Antibody edits against a bacterial PadR regulator

The target was a bacterial transcription regulator containing a PadR N-terminal domain: MMNAIDDVLEDAMNIQYKKGVLELCVLALLHQRDRYGYEVSELLSKTIELADGTVYPILRKLKTDGLVTTYLCEESGGPPRKYYSLTDLGRKTYAEDRADYLNFAKNIESILEETSK

We started from this antibody Fv, its heavy and light chains each numbered sequentially: VH: EVQLVQSGAEVKKPGASVKVSCKASGYTFTGFSIHWVRQAPGQGLEWIGGINTENGETKYRQKFQGRVTMTADTSTSTVYMELSSLRSEDTAVYYCARDPSGYDRPGSLKIFDVWGQGTLVTVSS VL: DVQVTQSPSSLSASVGDRVTITCRSSQSYINFRGDDDLSWYLHKPGKAPQLLIYEADDRASGVPDRFSGSGSGTDFTLTISSLQPEDFATYYCMQSDDDSRTFGQGTKVEIK

This is the structural model for those sequences.
């Protein structure tokens, strides 16, 4: 049985890793086009199991960090929704974080492949 | 275009009632609630209450409970506010305003995004 | 009952000045998104009120960049970074919850 210290450290790393990846995924969806928060949540939920409301803290952080702005948009006679749009800094951050993640994932895949031989 | 158009000015005596209309156009009427806000001379804005236009549910500020009635007619896209037992302090401009919050998906906003032009109600002996 | 208090009640300023108006509510209300449901309105005599800011710090469509909102919890601020002649008006904050809407008493901004 692994000791409690190792379990706590693994949990902290797993939580931090998951948050970073989800943030990148939110940036990627906004890179495609402007979206409202519930739309982002629905799209991510098609691929990743998410607790309800998981996306909103991420969107709030992105706004606080200057990576997104917001605006109101009505669709044909319906209620206005709060849309999120990447800033220039947001687009730059997305490009860098995407490249870093893909390189990291490639490196990890190499290690996993090498040790399975 | 989204519009709220209110009925014309009213002059009333104390103890009477007034009924102000607010006709909506340019959007899906039942997709929003309608609220009423007034401003007495020299005073700030005061919320009176609101009505869910889909199901007729109302919420009134406690101060007006028992004197105000709001109704909605979906066939004409019109909301009415009736204020009874009028007093001189009820002299004010009355506004209707559109609020998207009555129709919940998890993106609803609690704001007054479109306002009517206002209706002056004067209560004098 | 929610109480909402603005400060100052009035002020005089010159074109180009930075103007700051504060709003304090007696209780906090956080919506589904985790945002404060506090909005700001501009009201000129003879005209209907106009939405400026929603959810404490988000500008409504068509509102100039010189208007900004900030704050959280019970303390909020509207800032006009460079006052223009068309900005003399009375400004109101409003706190929303599921059942009610509560306006502050207003702040009249006069151009010197």
């Amino acid at each position: 049985m692994m000791n409690a210290i190792d379990d706590v450290l693994e949990d902290a790393m797993n939580i931090q890793y998951k948050k970073g990846v989800l943030e990148l995924c939110v940036l990627a969806l906004l890179h495609q086009r402007d979206r409202y928060g519930y739309e982002v949540s629905e799209l991510l939920s098609k691929t990743i199991e998410l607790a309800d409301g998981t996306v909103y803290p991420i969107l709030r952080k992105l706004k606080t960090d200057g990576l997104v702005t917001t605006y109101l948009c009505e669709e044909s006679g319906g209620p206005p929704r709060k849309y999120y749009s990447l800033t220039d800094l947001g687009r730059k951050t997305y490009a860098e974080d995407r490249a870093d993640y893909l390189n990291f994932a490639k490196n990890i895949e190499s290690i996993l492949e090498e040790t399975s031989k | 275009e989204v519009q709220l158009v209110q009925s014309g000015a009213e002059v009333k005596k104390p103890g009477a009632s007034v009924k102000v209309s607010c006709k909506a156009s340019g959007y899906t009427f039942t997709g929003f609630s309608i609220h009423w806000v007034r401003q007495a001379p020299g005073q700030g804005l005061e919320w009176i209450g609101g009505i869910n236009t889909e199901n007729g549910e109302t919420k009134y500020r406690q101060k007006f409970q028992g004197r105000v009635t709001m109704t909605a007619d979906t066939s004409t896209s019109t909301v009415y506010m009736e204020l009874s037992s009028l007093r001189s302090e009820d002299t004010a401009v009355y506004y209707c305003a559109r609020d998207p919050s009555g129709y919940d998906r998890p993106g609803s906003l609690k704001i007054f995004d479109v306002w009517g032009q206002g209706t002056l109600v004067t209560v004098s002996s | 009952d929610v109480q909402v208090t603005q400060s100052p009640s009035s002020l005089s300023a010159s074109v180009g000045d930075r103007v700051t108006i504060t709003c304090r509510s007696s209780q906090s209300y956080i919506n589904f998104r985790g945002d404060d449901d506090l909005s700001w309105y501009l009201h000129k005599p003879g005209k209907a009120p106009q939405l400026l800011i929603y959810e404490a710090d988000d500008r409504a469509s068509g509102v100039p960049d010189r208007f900004s909102g900030s704050g959280s919890g019970t303390d909020f601020t509207l800032t006009i970074s460079s006052l223009q002649p068309e900005d003399f008006a009375t400004y109101y904050c409003m706190q929303s919850d599921d059942d009610s809407r509560t306006f502050g008493q207003g702040t009249k901004v006069e151009i010197k």

Every structure and binding effect described here came from computer prediction, not from laboratory measurement.

Round 1. Changing heavy serine 101 to leucine was predicted to leave the complex about as stable, so the starting design remained the incumbent, our best so far. The serine, in CDR-H3, had no lasting contact with the target, and leucine only grazed target Pro79. Nearby, heavy Tyr103 gained packing while heavy Pro106 and Leu109 lost some.

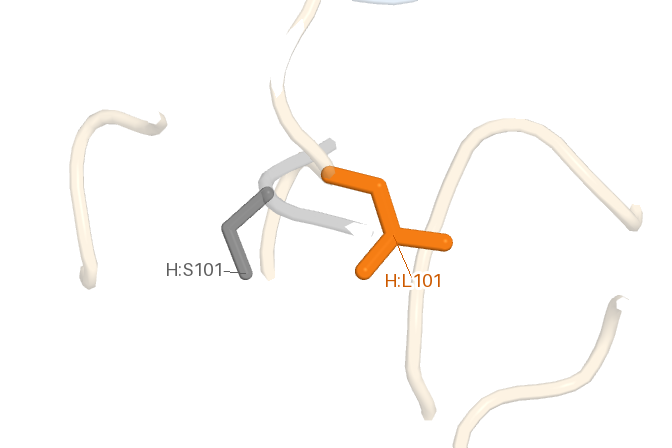
Heavy serine 101 to leucine, with the old side chain gray and the new one orange; target residues, otherwise blue, were too distant to draw. The close-ups each come from a single predicted structure, whose polar contacts are dashed; the description keeps to bonds found in a majority of the models.

Round 2. Next came heavy arginine 98 to histidine and proline 100 to isoleucine, with light arginine 33 to glutamate and aspartate 58 to histidine. This variant was expected to be a far weaker binder and was dropped. Heavy Arg98 had formed a salt bridge with target Glu74, and light Asp58 with target Lys63 and Lys82. Mostly uncharged histidine would replace either poorly, but the variant could not be placed reliably on the target, so that explanation remained a guess.

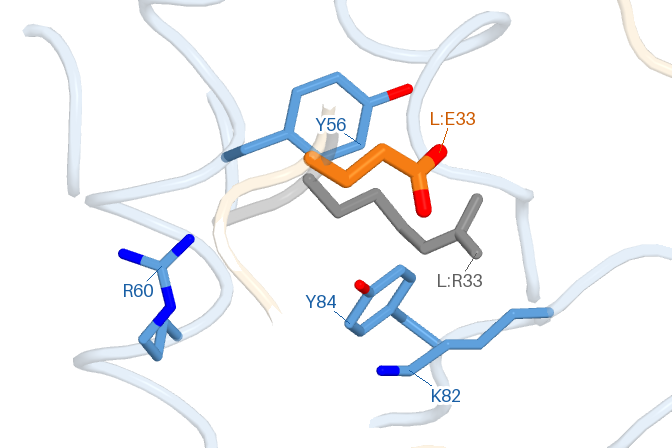
Light arginine 33 to glutamate, overlaid on the incumbent's pose beside target Tyr56, Arg60, Lys82 and Tyr84.

Round 3. Heavy phenylalanine 32 to lysine came with light tyrosine 54 to tryptophan, aspartate 57 to glutamine and serine 61 to isoleucine. Together they were predicted to destabilize the complex, and the incumbent stayed. Heavy Phe32 had lain against the target loop at Gly78, Pro79 and Pro80; lysine paired with target Glu74 instead. Light Gln57 still touched target Lys63, but without the salt bridge. Either loss might have outweighed the new packing of light Trp54 against target Lys82.

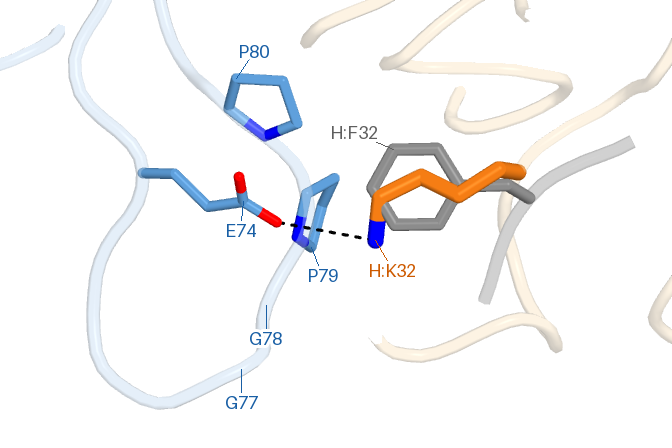
Heavy phenylalanine 32 to lysine, with target Glu74 and Gly77 through Pro80.

Round 4. With heavy proline 106 to tyrosine, the design was expected to be a stronger binder, and it became the incumbent. Notice that this CDR-H3 position rested against target Tyr38 both before and after. With the partner unchanged, the gain perhaps came from the broader surface that one aromatic ring offers another.

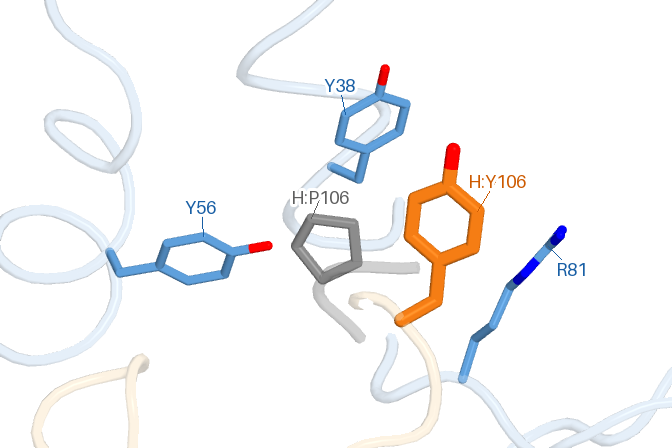
Heavy proline 106 to tyrosine, near target Tyr38, Tyr56 and Arg81.

Round 5. Heavy threonine 28 to isoleucine and serine 108 to glutamate were predicted to stabilize the complex, and both were kept. In CDR-H1, Ile28 preserved the backbone-to-backbone hydrogen bond with target Gly77 and added packing there, as a nonpolar side chain can against an exposed glycine. Heavy position 108 made no steady contact either way. Isoleucine offered the visible explanation, but neither edit was tested alone.

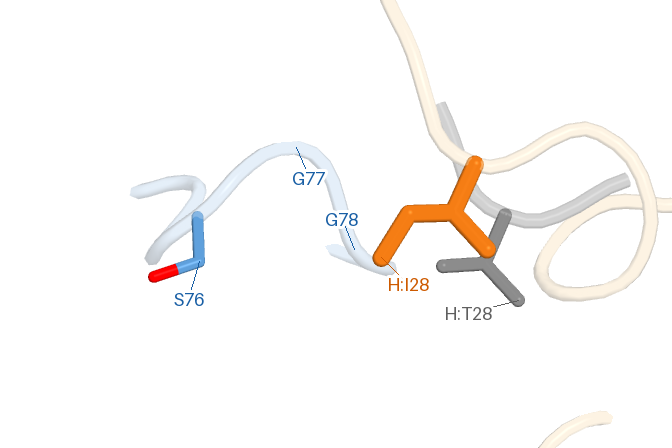
Heavy threonine 28 to isoleucine, beside target Ser76, Gly77 and Gly78.

Round 6. Light phenylalanine 32 to leucine, in CDR-L1, was expected to give neither a stronger nor a weaker binder and was not adopted. The smaller side chain lost touch with target Tyr56, while heavy Tyr106 shifted from target Tyr38 and Arg81 to Asp52 and Gly53. Apparently the phenylalanine's contact was dispensable, or the rearrangement made up for it.

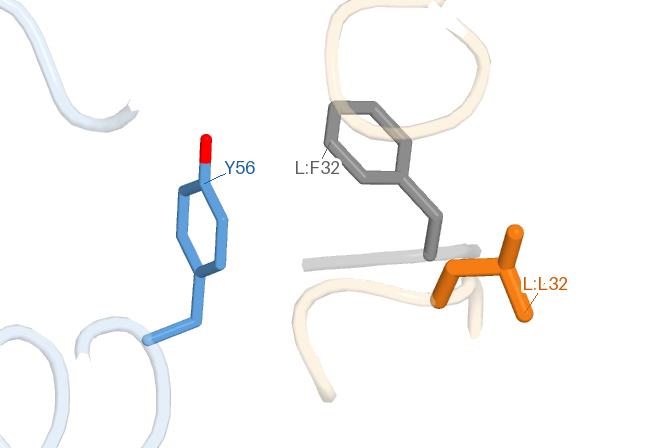
Light phenylalanine 32 to leucine, with target Tyr56.

Round 7. Now take heavy proline 100 to valine, with light arginine 33 to tryptophan, aspartate 35 to glutamate and aspartate 57 to glutamate. The set was predicted to destabilize the complex greatly and was discarded. Light Glu35 traded target Lys82 for Lys63, light Glu57 lost its bridge to Lys63, and the unedited light Asp58 lost its bridge to Lys82. That suggested the acids' reach mattered as well as their charge, although the other edits could have shared the blame.

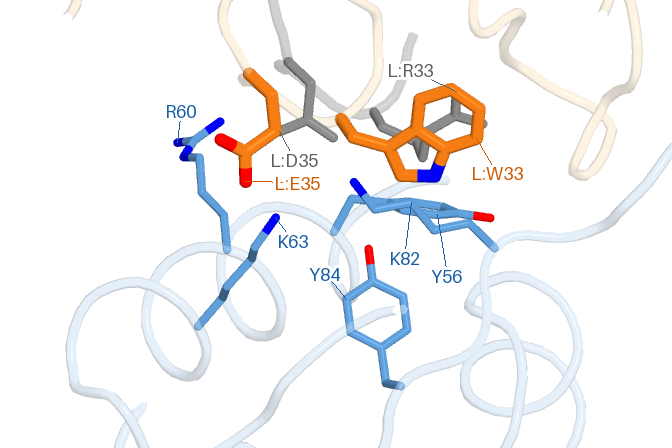
Light arginine 33 to tryptophan and aspartate 35 to glutamate, with target Tyr56, Arg60, Lys63 and Lys82.

Round 8. Heavy glycine 107 to lysine and leucine 109 to tyrosine gave what was expected to be a weaker binder, so neither was kept. Where glycine had skimmed target Pro80, lysine brought a positive charge near target Arg81, and heavy Tyr106 lost its packing on that arginine. Heavy Tyr109 retained target Leu72 and Pro80 and added a hydrogen bond to the backbone of Lys82. Repulsion plausibly outweighed that addition.

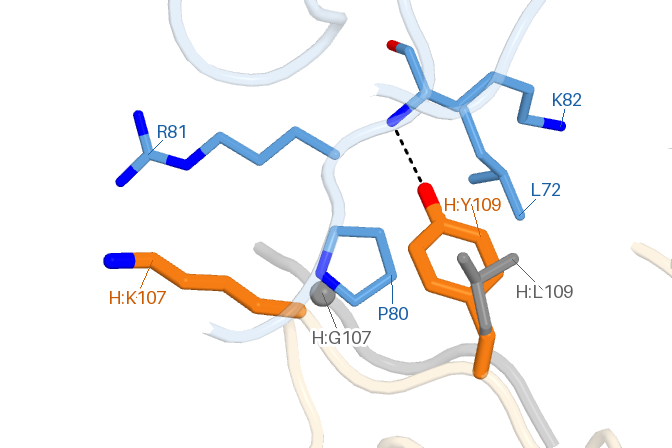
Heavy leucine 109 to tyrosine and glycine 107 to lysine, with target Leu72, Pro80, Arg81 and Lys82.

Round 9. On its own, heavy proline 100 to tyrosine was predicted to destabilize the complex, and proline stayed. Both residues packed against target Pro79 and Pro80, while heavy Tyr106 exchanged contact with target Arg81 for a hydrogen bond to Asp52. Those contacts gave no clear cause; proline's compact, rigid ring may have helped shape CDR-H3.

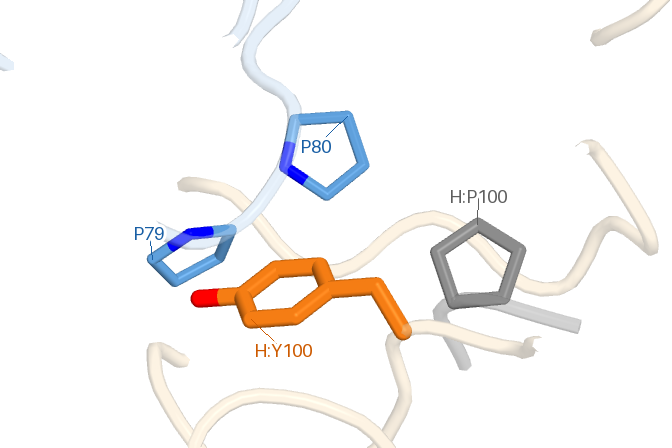
Heavy proline 100 to tyrosine, beside target Pro79 and Pro80.

Round 10. Heavy glycine 107 to glutamate was predicted to stabilize the complex and joined the incumbent. Glycine had hardly reached the target, whereas glutamate nestled against target Tyr36, Tyr38 and Tyr56, hydrogen bonding to Tyr56 and the backbone of Tyr38. Heavy Tyr106 also left target Arg81 and engaged Asp52 and Tyr56. A carboxylate probably suited this spot, with its hydrogen bond donors and the nearby arginine that lysine had faced in round 8.

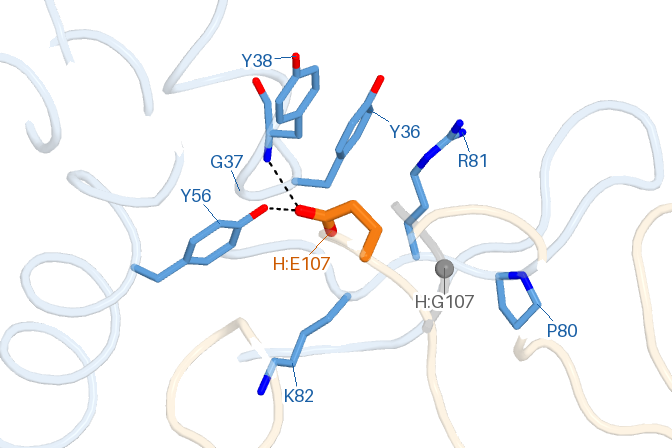
Heavy glycine 107 to glutamate, among target Tyr36, Tyr38, Tyr56 and Arg81.

Round 11. Heavy aspartate 104 to threonine and glutamate 107 to arginine arrived with light glycine 34 to glutamine and aspartate 58 to glutamate. The result was expected to be a much weaker binder and was set aside. Heavy Arg107 gave up the tyrosine contacts and sat near the like charge of target Arg81. Light Gln34 lost glycine's backbone hydrogen bond to target Arg60, while light Glu58 kept its salt bridges. The charge reversal was a likely contributor, though not isolated.

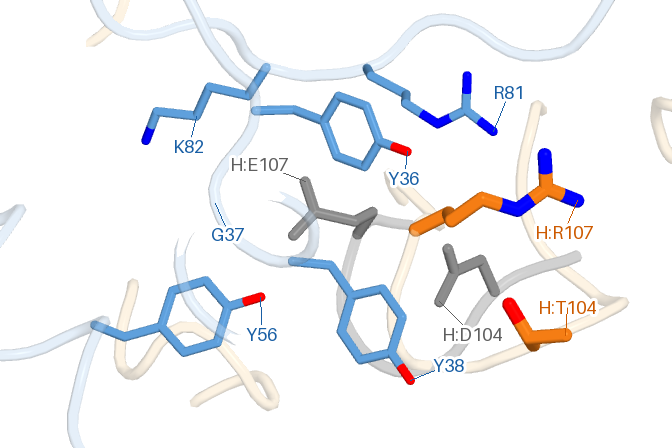
Heavy glutamate 107 to arginine and aspartate 104 to threonine, with target Tyr36, Tyr38, Tyr56 and Arg81.

Round 12. Consider light arginine 33 to leucine alone. It was predicted to destabilize the complex severely, so arginine stayed. Yet leucine kept the packing on target Tyr56 and the backbone hydrogen bond to Arg60, and even removed a positive charge near target Lys82. Elsewhere, heavy Glu107 stopped packing on target Tyr38, and light Phe32 on target Tyr56. These modest changes did not explain so large an effect.

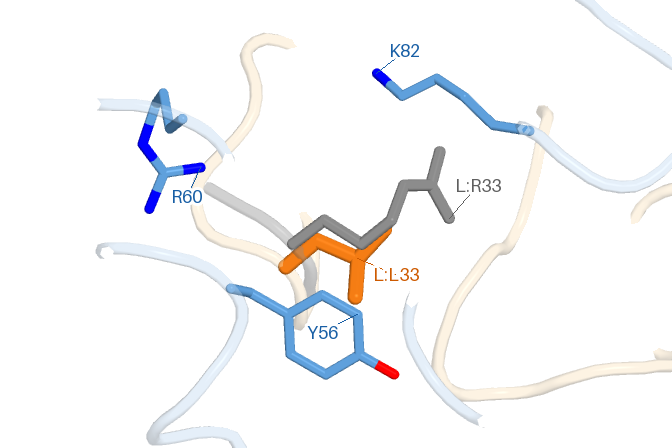
Light arginine 33 to leucine, near target Tyr56, Arg60 and Lys82.

Round 13. Heavy tyrosine 27 to glutamine and isoleucine 28 to leucine, with light arginine 33 to isoleucine and tyrosine 54 to methionine, were expected to make a far weaker binder. The incumbent held. Heavy Leu28 lost the backbone bond to target Gly77, and heavy Phe32 came away from the adjoining target loop. Light Ile33 lost its bond to target Arg60, and light Met54 scarcely reached target Leu72. Given round 12, losing the arginine might have been enough by itself.

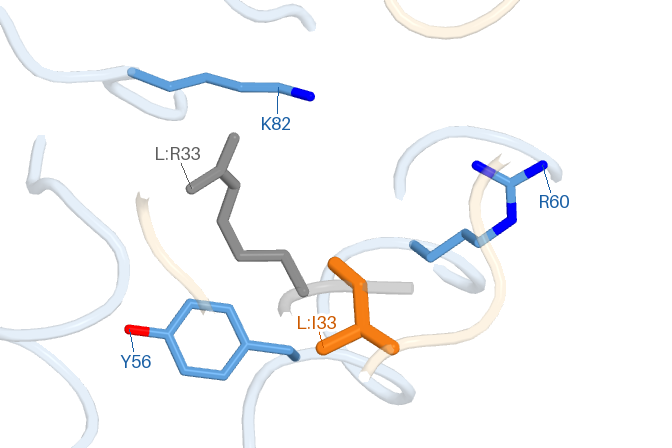
Light arginine 33 to isoleucine, near target Tyr56, Arg60 and Lys82.

Round 14. Pairing heavy aspartate 104 to histidine with light phenylalanine 32 to glycine left predicted stability about the same, and neither was carried forward. The aspartate had only brushed target Arg81; histidine packed against target Tyr38 and hydrogen bonded to it. Glycine surrendered the phenylalanine's contacts with target Gly53 and Tyr56. A gain and a loss may have cancelled, or both may have been small.

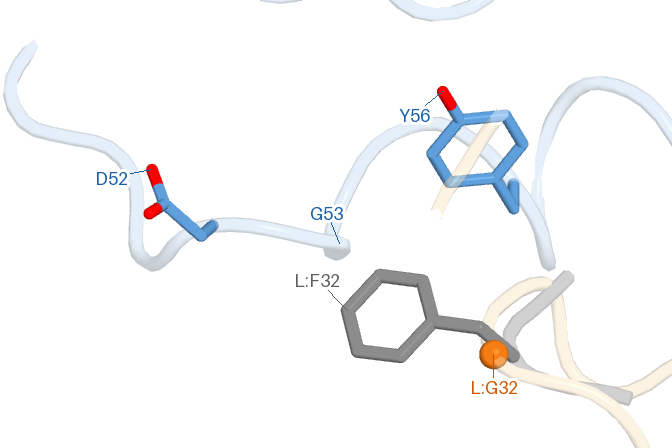
Light phenylalanine 32 to glycine, with target Asp52, Gly53 and Tyr56.

Round 15. Here the edits were heavy phenylalanine 32 to threonine, tyrosine 103 to leucine and aspartate 104 to proline, plus light tyrosine 54 to leucine. They were predicted to destabilize the complex and were rejected. Heavy Thr32 only grazed the target loop that phenylalanine had covered, and light Leu54, in the framework, almost lost target Leu72. Heavy Leu103 still met target Pro79 and added Arg81, so the lost rings at heavy 32 and light 54 seemed likelier causes.

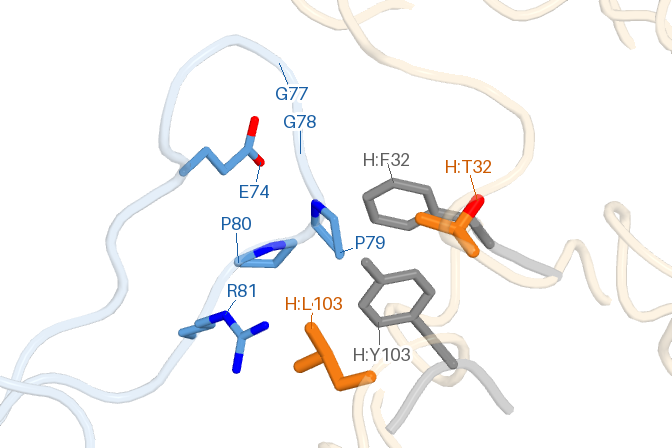
Heavy phenylalanine 32 to threonine and tyrosine 103 to leucine, with target Glu74 and Gly77 through Arg81.

Round 16. Heavy threonine 53 to leucine, glycine 102 to serine and aspartate 104 to histidine came with light arginine 101 to isoleucine. This variant was expected to be a stronger binder and became the incumbent. Of the new residues, only heavy His104 steadily touched the target, again at Tyr38. Heavy Ile28 reached target Gly78, and heavy Tyr103 bonded to the backbone of target Pro79, although heavy Tyr106 and Glu107 lost hydrogen bonds. Since round 14 included the same histidine without a gain, we could not credit it alone.

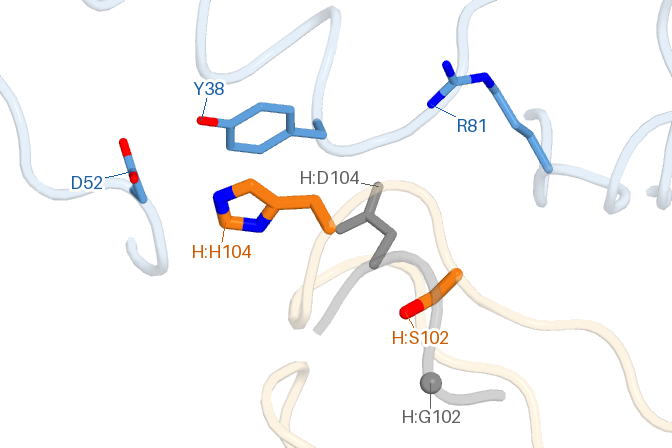
Heavy aspartate 104 to histidine and glycine 102 to serine, with target Tyr38, Asp52 and Arg81.

That incumbent was the best design overall, expected to be a far stronger binder than the start. It carried heavy Ile28, Leu53, Ser102, His104, Tyr106, Glu107 and Glu108, and light Ile101.

Its sequence was: VH: EVQLVQSGAEVKKPGASVKVSCKASGYIFTGFSIHWVRQAPGQGLEWIGGINLENGETKYRQKFQGRVTMTADTSTSTVYMELSSLRSEDTAVYYCARDPSSYHRYEELKIFDVWGQGTLVTVSS VL: DVQVTQSPSSLSASVGDRVTITCRSSQSYINFRGDDDLSWYLHKPGKAPQLLIYEADDRASGVPDRFSGSGSGTDFTLTISSLQPEDFATYYCMQSDDDSITFGQGTKVEIK

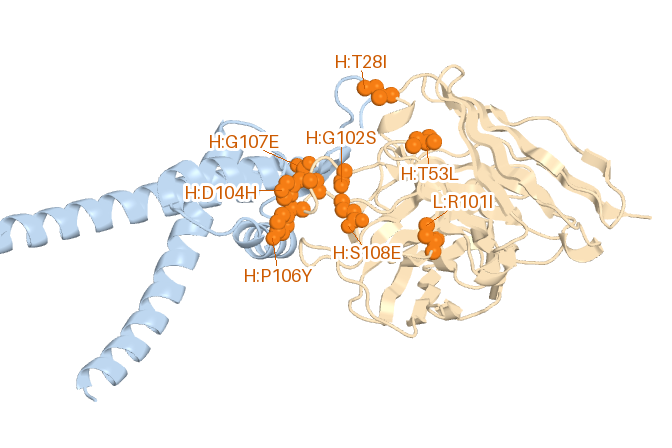
The final complex, with the target pale blue, the antibody pale orange and side chains that differ from the start as orange spheres.

So what did this target want? Along its loop from Gly77 to Pro80, the predictions favored close, largely nonpolar packing: isoleucine at heavy 28 with its backbone bond intact, an aromatic ring at heavy 32 and proline at heavy 100. Heavy Leu109 and light Tyr54 covered target Leu72, and heavy Arg98 paired with target Glu74. Around target Tyr38, they favored tyrosine at heavy 106, possibly histidine at heavy 104, and glutamate at heavy 107, which ended in a salt bridge with target Arg81.

Opposite target Arg60, Lys63 and Lys82, the predictions favored keeping the light chain's acids, Asp35, Glu55, Asp57 and Asp58. They also favored light Arg33, since every variant lacking it was expected to bind far more weakly, for reasons the contacts left unclear. The other things to avoid, seen only in combined edits, were a positive charge at heavy 107, longer acids at light 35 and 57, and loss of the rings at heavy 32 and light 54.